An antibody Fv against a nucleoside 2-deoxyribosyltransferase

The starting design was an antibody Fv that sat with its light chain on helices and its heavy chain on the neighbouring loops of a nucleoside 2-deoxyribosyltransferase from a marine sediment metagenome. All structures and changes in binding here came from computation, with nothing measured.

Target sequence, possibly a single domain: MKIYVAGKWEERKDVKFLQRQLILLGHEITKDWTVDEEGEAGYPVINVVEDMWGVKSTDIYVGLFLNNHNYKGALVELGGALASRKPCYIIGHAMDSCIFIRHPLVRQVATTGEFLNEMGKG

Starting design, numbered sequentially along each chain: VH: QVQLQQSGAELVKPGASVKISCKASGVTFTSSYMNWVKQRPGKGLEWIGQINPYNGNTNYNGKFKGKATLTADKSSSTAYMQLSSLSSEDSAVYFCARAGFGESDYIFEYWGQGTSVTVSS VL: DIQMTQTTSSLSASLGDRVTISCRASQDIYGYLNWYQQKPDGTVKLLIYYAKELQSGVPSRFSGSGSGTDYSLTISNLEQEDIATYFCQQNSSSPLTFGGGTKLEIK

Co-folded model of the target and the binder:
Amino acid sequence: MKIYVAGKWEERKDVKFLQRQLILLGHEITKDWTVDEEGEAGYPVINVVEDMWGVKSTDIYVGLFLNNHNYKGALVELGGALASRKPCYIIGHAMDSCIFIRHPLVRQVATTGEFLNEMGKG
Amino acid sequence: QVQLQQSGAELVKPGASVKISCKASGVTFTSSYMNWVKQRPGKGLEWIGQINPYNGNTNYNGKFKGKATLTADKSSSTAYMQLSSLSSEDSAVYFCARAGFGESDYIFEYWGQGTSVTVSS
Amino acid sequence: DIQMTQTTSSLSASLGDRVTISCRASQDIYGYLNWYQQKPDGTVKLLIYYAKELQSGVPSRFSGSGSGTDYSLTISNLEQEDIATYFCQQNSSSPLTFGGGTKLEIK
């Protein structure tokens, strides 16, 4: 399947690792934003158009929400996935206060292992 | 730098309760879960549970439900674990542990020094 | 619950040796495996996360490998400061579980 994994820039190593496990299971990542360049003065180089295209072209949106962060960009992307009628997985409970976690297209799991079991044979 | 400073050793009687503390410094206390780990002599490490210091939500290892109660005080940047109805099996060293900023809650970059609890008749 | 097994409880080796410590999971953990070092004084330190990623400040003589259910920590060119007990831990599923530990002694 084609998968978009959302998260926080500061956690891009965690997102990158999950993407690699999904590729090993035979899935495709629609946009790997974790490799986007950060500018010389510390300004991140973010292509929001390409990120949203990755969301719109996916079969599944995945939000990696394991920490106590405000996942602002990832929540905007969740909104795009829901508006595009894409199934969504949310990993973790950090954003349980967000009412869109309760949307019928959203399935929440507590851990990445639970998610990966559902995405593979096992 | 980040430090997790735990309270001192405890010698307690069976059936009593004990409350141990873990004070965080050099890190935003509410940015990551605080975890607690038990180590008995000659035994491995056991994860007890975690608390979200921002909102007080807890997740427990089922083995420790009813034994351990986790709380946190944001104003003092201190997490607490209370152990109830103590028996000899509760004699152990107890650690607090947490992830760093921007890391998964389950990757324990920072550890407290450990608190020894001895339950004696 | 996922059981983590370190079948070797203690190892002896000489300075400069290469040592491999094994860890096995009862089910696939997808590389969600961490290694910790506990020194004799009881202090605990993260060495490796995600099976093979070296934590900042950890010497490059430490390395991790493995996939699926079988994982290893390798210490090359052993030094005196490597006397410790080594624990694996899975963070694939709750509850988090640890291996029983492998105590490393240097002759």

Light-chain Tyr30, Tyr32 and Tyr50 lay across a target surface formed by Asp14, Phe17, Thr112, Leu116 and Asn117, while the light-chain Ser92 backbone hydrogen-bonded to target Thr111 and Gly113. Heavy-chain Thr30 and Asn52 hydrogen-bonded to target Asn68, and CDR-H3 reached target Glu10 and Asn67. This design was the first incumbent, the best so far, on which each step was built and against which it was judged.

The first step was heavy-chain G102S, at a CDR-H3 glycine that grazed the target's Glu10, Glu11, Asp14 and His69. The variant ran about level with the incumbent in silico and was not kept. Serine only brushed Glu10 and Glu11, and a salt bridge that appeared between light-chain Glu53 and target Arg20 brought no clear benefit.

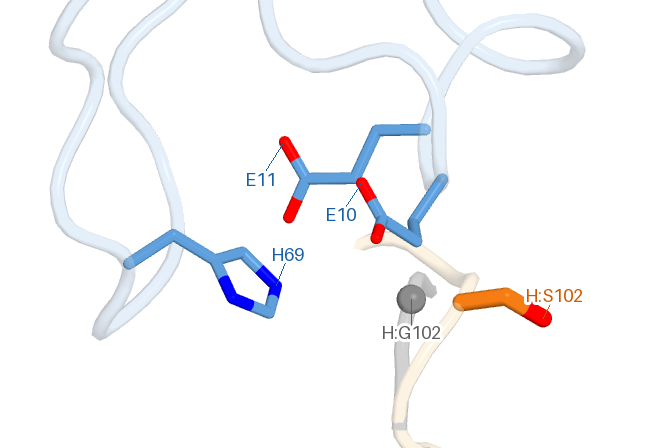
Heavy-chain G102S with target Glu10, Glu11 and His69; in close-ups the old side chain is gray, the new one orange and the target's residues blue. Throughout, dashed lines are the polar contacts of just the one model drawn; the text counts only contacts that most of the models share.

Next came heavy-chain S31P with light-chain Y32P and Y49H. Ser31 had lightly touched target Asn67 and Asn68, Tyr32 had rested on Phe17, Thr112 and Leu116, and framework Tyr49 had skimmed Lys13. The combination underperformed badly in silico and could not be placed reliably. Losing the Tyr32 ring was a plausible cause, though either proline could also have distorted its loop.

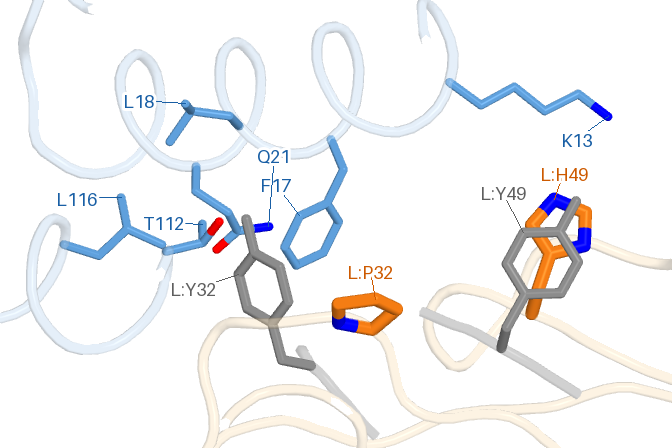
Light-chain Y32P and Y49H with target Lys13, Phe17, Thr112 and Leu116.

Heavy-chain T30L changed a CDR-H1 threonine that made a backbone hydrogen bond to target Asn68. It underperformed in silico. Leucine kept only a glancing contact with Asn68, so the substitution may have shifted the loop enough to break that bond.

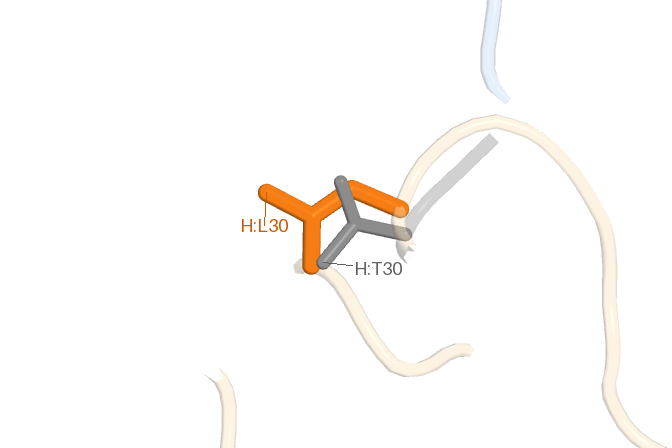
Heavy-chain T30L, with no target residue near enough to be drawn.

Light-chain G31L put a side chain between the CDR-L1 tyrosines, where glycine had just reached target Phe17. In silico it underperformed by a wide margin, with no dependable binding pose. Leucine may have lacked room, or the loop may have needed glycine's backbone freedom.

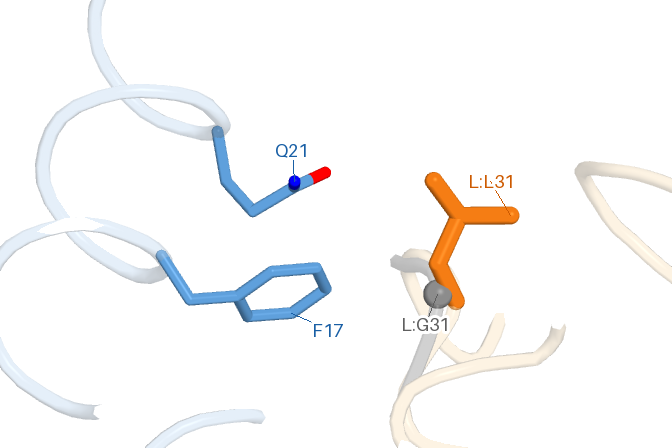
Light-chain G31L with target Phe17 and Gln21.

The following step combined heavy-chain T30Y and E103S with light-chain Y30R. Thr30 and Glu103 had made backbone hydrogen bonds to target Asn68 and Asn67, respectively, while Tyr30 had leaned on Leu116 and hydrogen-bonded to Asn117. The variant heavily underperformed in silico, and its placement was uncertain. Several anchors had changed together, so none could be blamed alone.

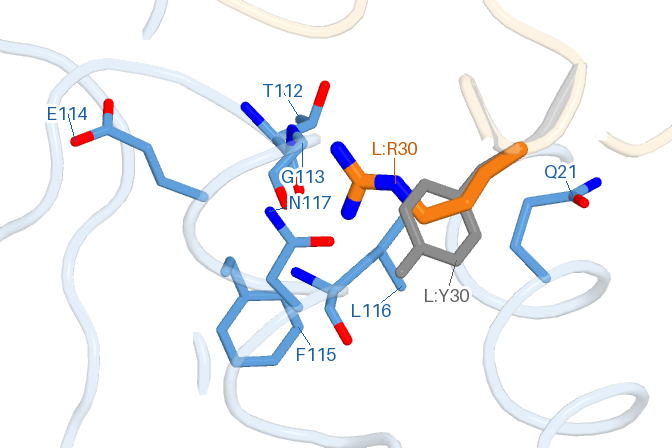
Light-chain Y30R, laid onto the earlier design's pose, with target Gly113, Leu116 and Asn117.

Heavy-chain T30R and F101L were then tried with light-chain Y32N. These replaced the threonine bonded to target Asn68, the phenylalanine against Glu10 and the tyrosine over Phe17, Thr112 and Leu116. Together they underperformed severely in silico, leaving no trustworthy pose. Removing an aromatic ring from each chain probably cost packing, although the arginine may have contributed.

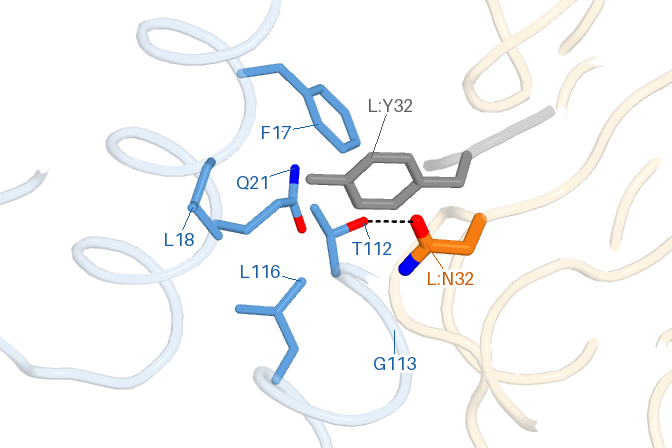
Light-chain Y32N with target Phe17, Thr112 and Leu116.

Heavy-chain G102H returned to the glycine lying lightly against target Glu10, Glu11, Asp14 and His69. This variant greatly underperformed in silico and had no convincing placement. Since serine had been tolerated, the likely problem was fitting a bulky ring into a tight part of CDR-H3.

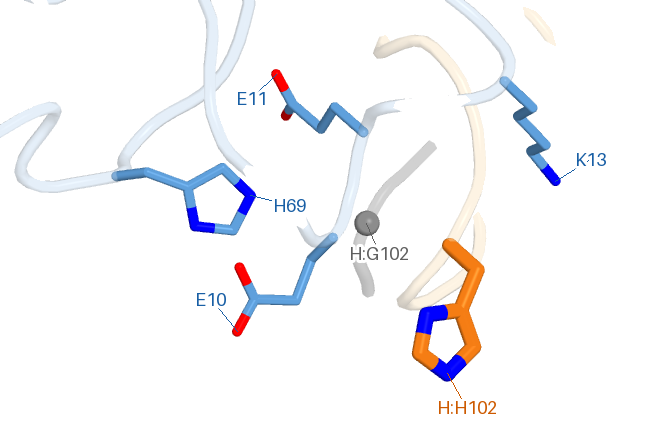
Heavy-chain G102H, laid onto the earlier design's pose, with target Glu10, Glu11, Lys13 and His69.

Light-chain Y30D stood alone in the next step, replacing the tyrosine that met target Leu116 and Asn117. The incumbent far outperformed it in silico, and the variant found no settled pose. A short carboxylate is costly to shield from water and was presumably a poor substitute for a ring against leucine.

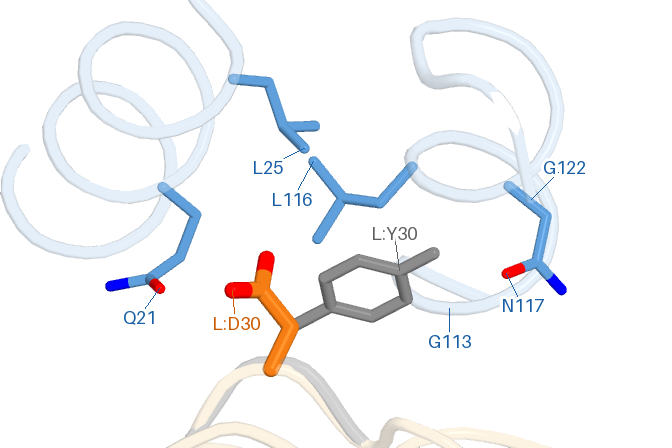
Light-chain Y30D, laid onto the earlier design's pose, with target Gly113, Leu116 and Asn117.

Heavy-chain F101Y came next, with light-chain Y30F and K52E. Phe101 had rested against target Glu10, Tyr30 had engaged Leu116 and Asn117, and Lys52 in CDR-L2 had no consistent partner. The set outperformed the incumbent in silico, and all three substitutions were carried forward. Tyr101 stayed on Glu10, while Phe30 gave up the hydrogen bond and lay against Gly113, Leu116 and Asn117, suggesting that the ring mattered more there than the hydroxyl. Glu52 had no regular contact in this model. The gain could not be assigned to any one substitution.

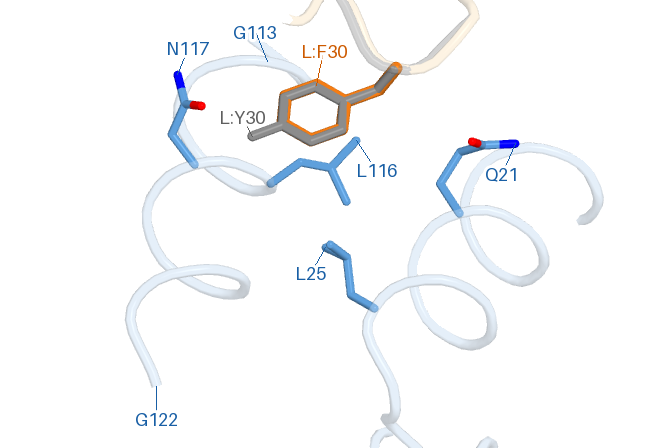
Light-chain Y30F with target Gly113, Leu116 and Asn117.

On this new incumbent, heavy-chain E103D was joined by light-chain Y50L and S93R. Glu103 had its backbone hydrogen bond to target Asn67, Tyr50 hydrogen-bonded to Asp14 and lay against it and Phe17, and Ser93 skirted Thr111, Gly113 and Glu114. The result underperformed markedly in silico, with no credible pose. Leucine could supply neither the ring nor the hydroxyl of Tyr50, a possible explanation that this step did not isolate.

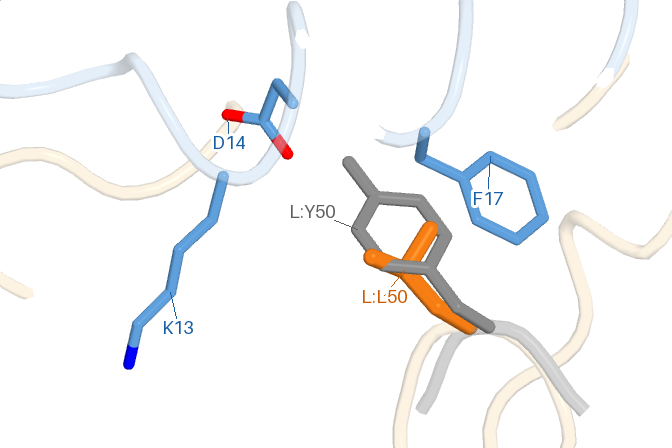
Light-chain Y50L with target Lys13, Asp14 and Phe17.

Heavy-chain G102S was tried again in the new background, where the glycine brushed target Glu10, Glu11 and Asp14. It roughly matched the incumbent in silico and was set aside. Serine again only grazed the glutamates. Heavy-chain Tyr101 gained packing and a backbone hydrogen bond with target His69, and heavy-chain Asp105 reached Leu66, but these extra contacts gave no clear advantage.

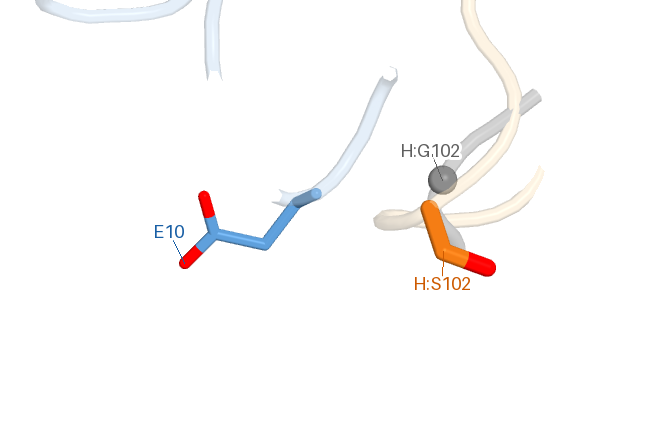
Heavy-chain G102S with target Glu10.

Another step brought together heavy-chain S32N and light-chain S93D and P95V. Ser32 had marginal contact with target Asn68, as Ser93 did with Thr111, Gly113 and Glu114, while Pro95 had no lasting contact. In silico the variant underperformed sharply and could not be positioned with confidence. Aspartate may have been repelled by Glu114, or losing the proline may have reshaped CDR-L3 and disturbed the Ser92 hydrogen bonds.

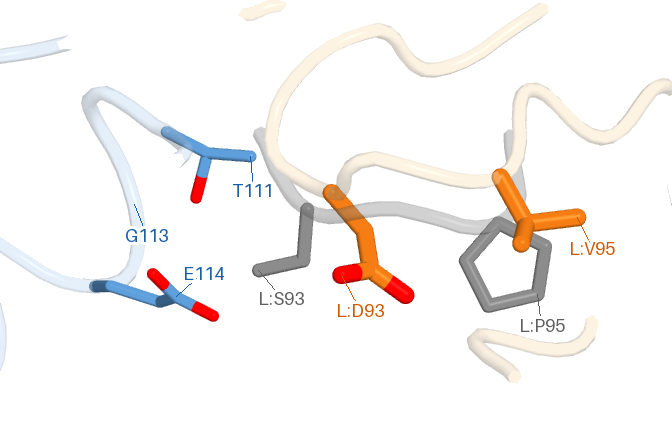
Light-chain S93D and P95V with target Thr111, Gly113 and Glu114.

Heavy-chain E103H replaced the CDR-H3 glutamate whose only clear contact was the backbone hydrogen bond to target Asn67. It outperformed the incumbent in silico and took its place. Histidine kept that bond, settled against Lys13 and hydrogen-bonded to Asp14. It probably helped both by making those contacts and by removing a negative charge near the target's acidic Glu10, Glu11 and Asp14. In this model, light-chain Glu52 also formed a salt bridge with target Arg20.

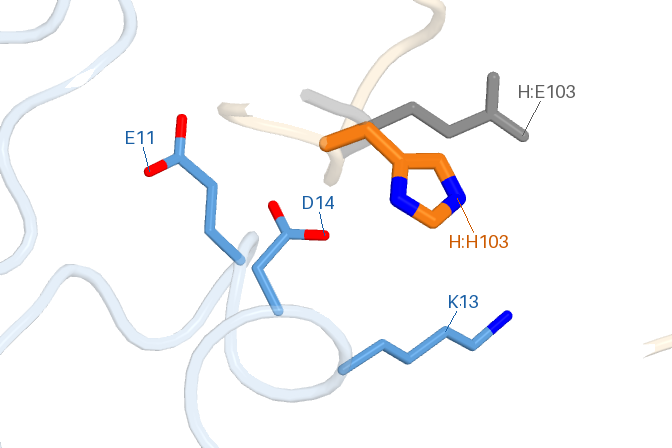
Heavy-chain E103H with target Glu11, Lys13 and Asp14.

Light-chain Y32R, E52K and S94A followed. Tyr32 now covered target Phe17 and Thr112, Glu52 paired with Arg20, and Ser94 just met Thr111. This trio underperformed by a long way in silico, yielding no reliable pose. Taking the ring off Phe17 and returning a positive charge to the vicinity of Arg20 could each have hurt.

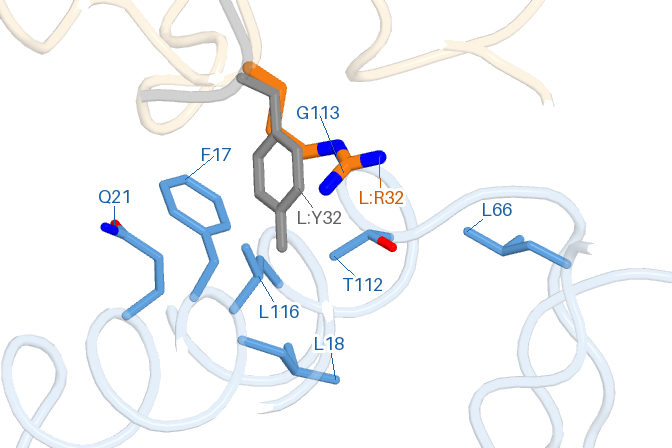
Light-chain Y32R with target Phe17, Leu18 and Thr112.

Light-chain Y50R exchanged the tyrosine that hydrogen-bonded to target Asp14 and packed against it and Phe17. The substitution underperformed in silico. Arginine did form a salt bridge with Asp14 and lay along Lys13 and Phe17, but heavy-chain His103 lost its contacts with Lys13 and Asp14. The two binder residues appeared to compete for the same spot, so the salt bridge came at a neighbour's expense.

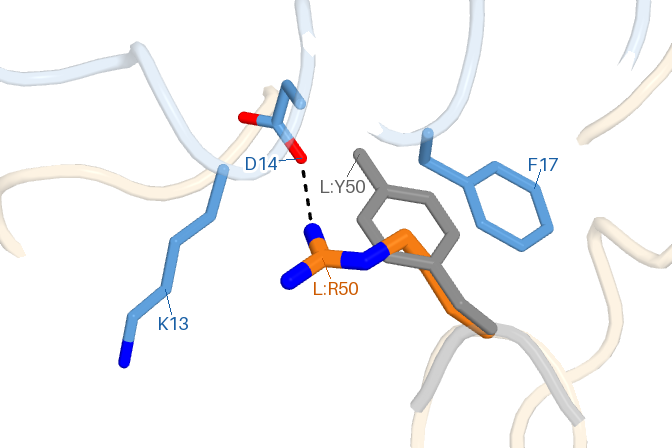
Light-chain Y50R with target Lys13, Asp14 and Phe17.

Heavy-chain I107P was combined with light-chain Y49F and E52D. Ile107 and Tyr49 had been in faint contact with target Asp14 and Lys13, respectively, and Glu52 had bridged to Arg20. The variant underperformed the incumbent in silico. Pro107 and Phe49 made no persistent contacts, Asp52 scarcely reached Arg20, and light-chain Tyr50 lost its packing against Asp14. Aspartate was perhaps too short for the salt bridge, though the other substitutions could have shared the blame.

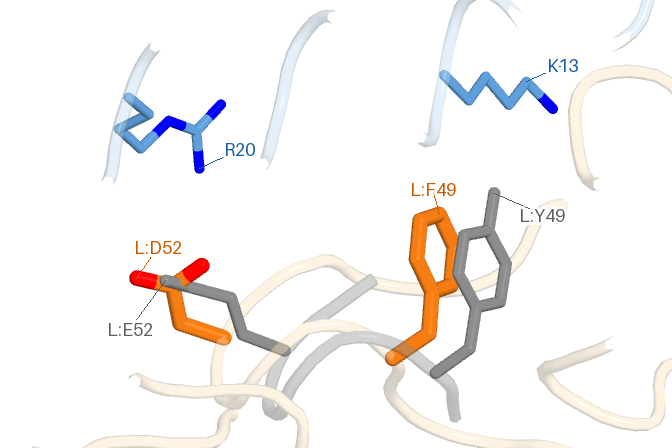
Light-chain E52D and Y49F with target Lys13 and Arg20.

The best design overall carried heavy-chain F101Y and E103H with light-chain Y30F and K52E. It far outperformed the start in silico, although its predicted interface was only moderately certain.

Final design: VH: QVQLQQSGAELVKPGASVKISCKASGVTFTSSYMNWVKQRPGKGLEWIGQINPYNGNTNYNGKFKGKATLTADKSSSTAYMQLSSLSSEDSAVYFCARAGYGHSDYIFEYWGQGTSVTVSS VL: DIQMTQTTSSLSASLGDRVTISCRASQDIFGYLNWYQQKPDGTVKLLIYYAEELQSGVPSRFSGSGSGTDYSLTISNLEQEDIATYFCQQNSSSPLTFGGGTKLEIK

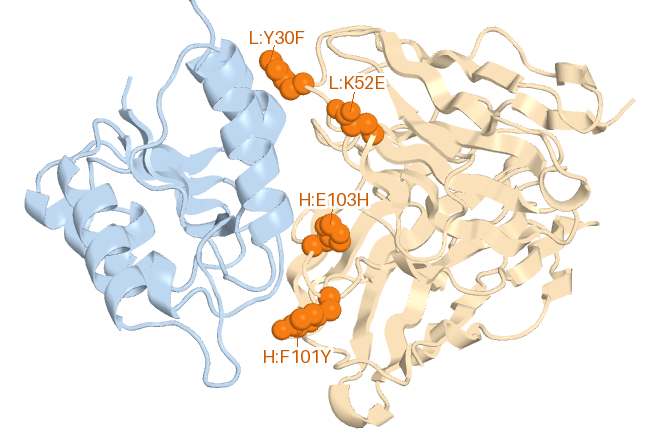
The whole final complex, with the target pale blue, the binder pale orange and side chains that differ from the start as orange spheres.

On the target's helices, the predictions favored light-chain aromatics: phenylalanine at 30 against Gly113, Leu116 and Asn117, tyrosine at 32 over Phe17 and Thr112, and tyrosine at 50 on Asp14 and Phe17. Light-chain Ser92 supplied backbone hydrogen bonds to target Thr111 and Gly113, and glutamate at light-chain 52 could reach Arg20, though its value was never isolated.

In the heavy chain, they favored an aromatic at 101 against target Glu10, a small residue at 102 and, most clearly, histidine at 103 linking Lys13, Asp14 and Asn67. Heavy-chain Tyr33 rested on target Asn67, and Ser104 met Glu11, Leu66 and Asp14, while heavy-chain Asp105 remained a like charge close to Asp14. The changes to avoid, by these predictions, were bulk at light-chain 31 or heavy-chain 102, leucine at heavy-chain 30, and trading the light-chain rings for charged side chains, even where a salt bridge was on offer.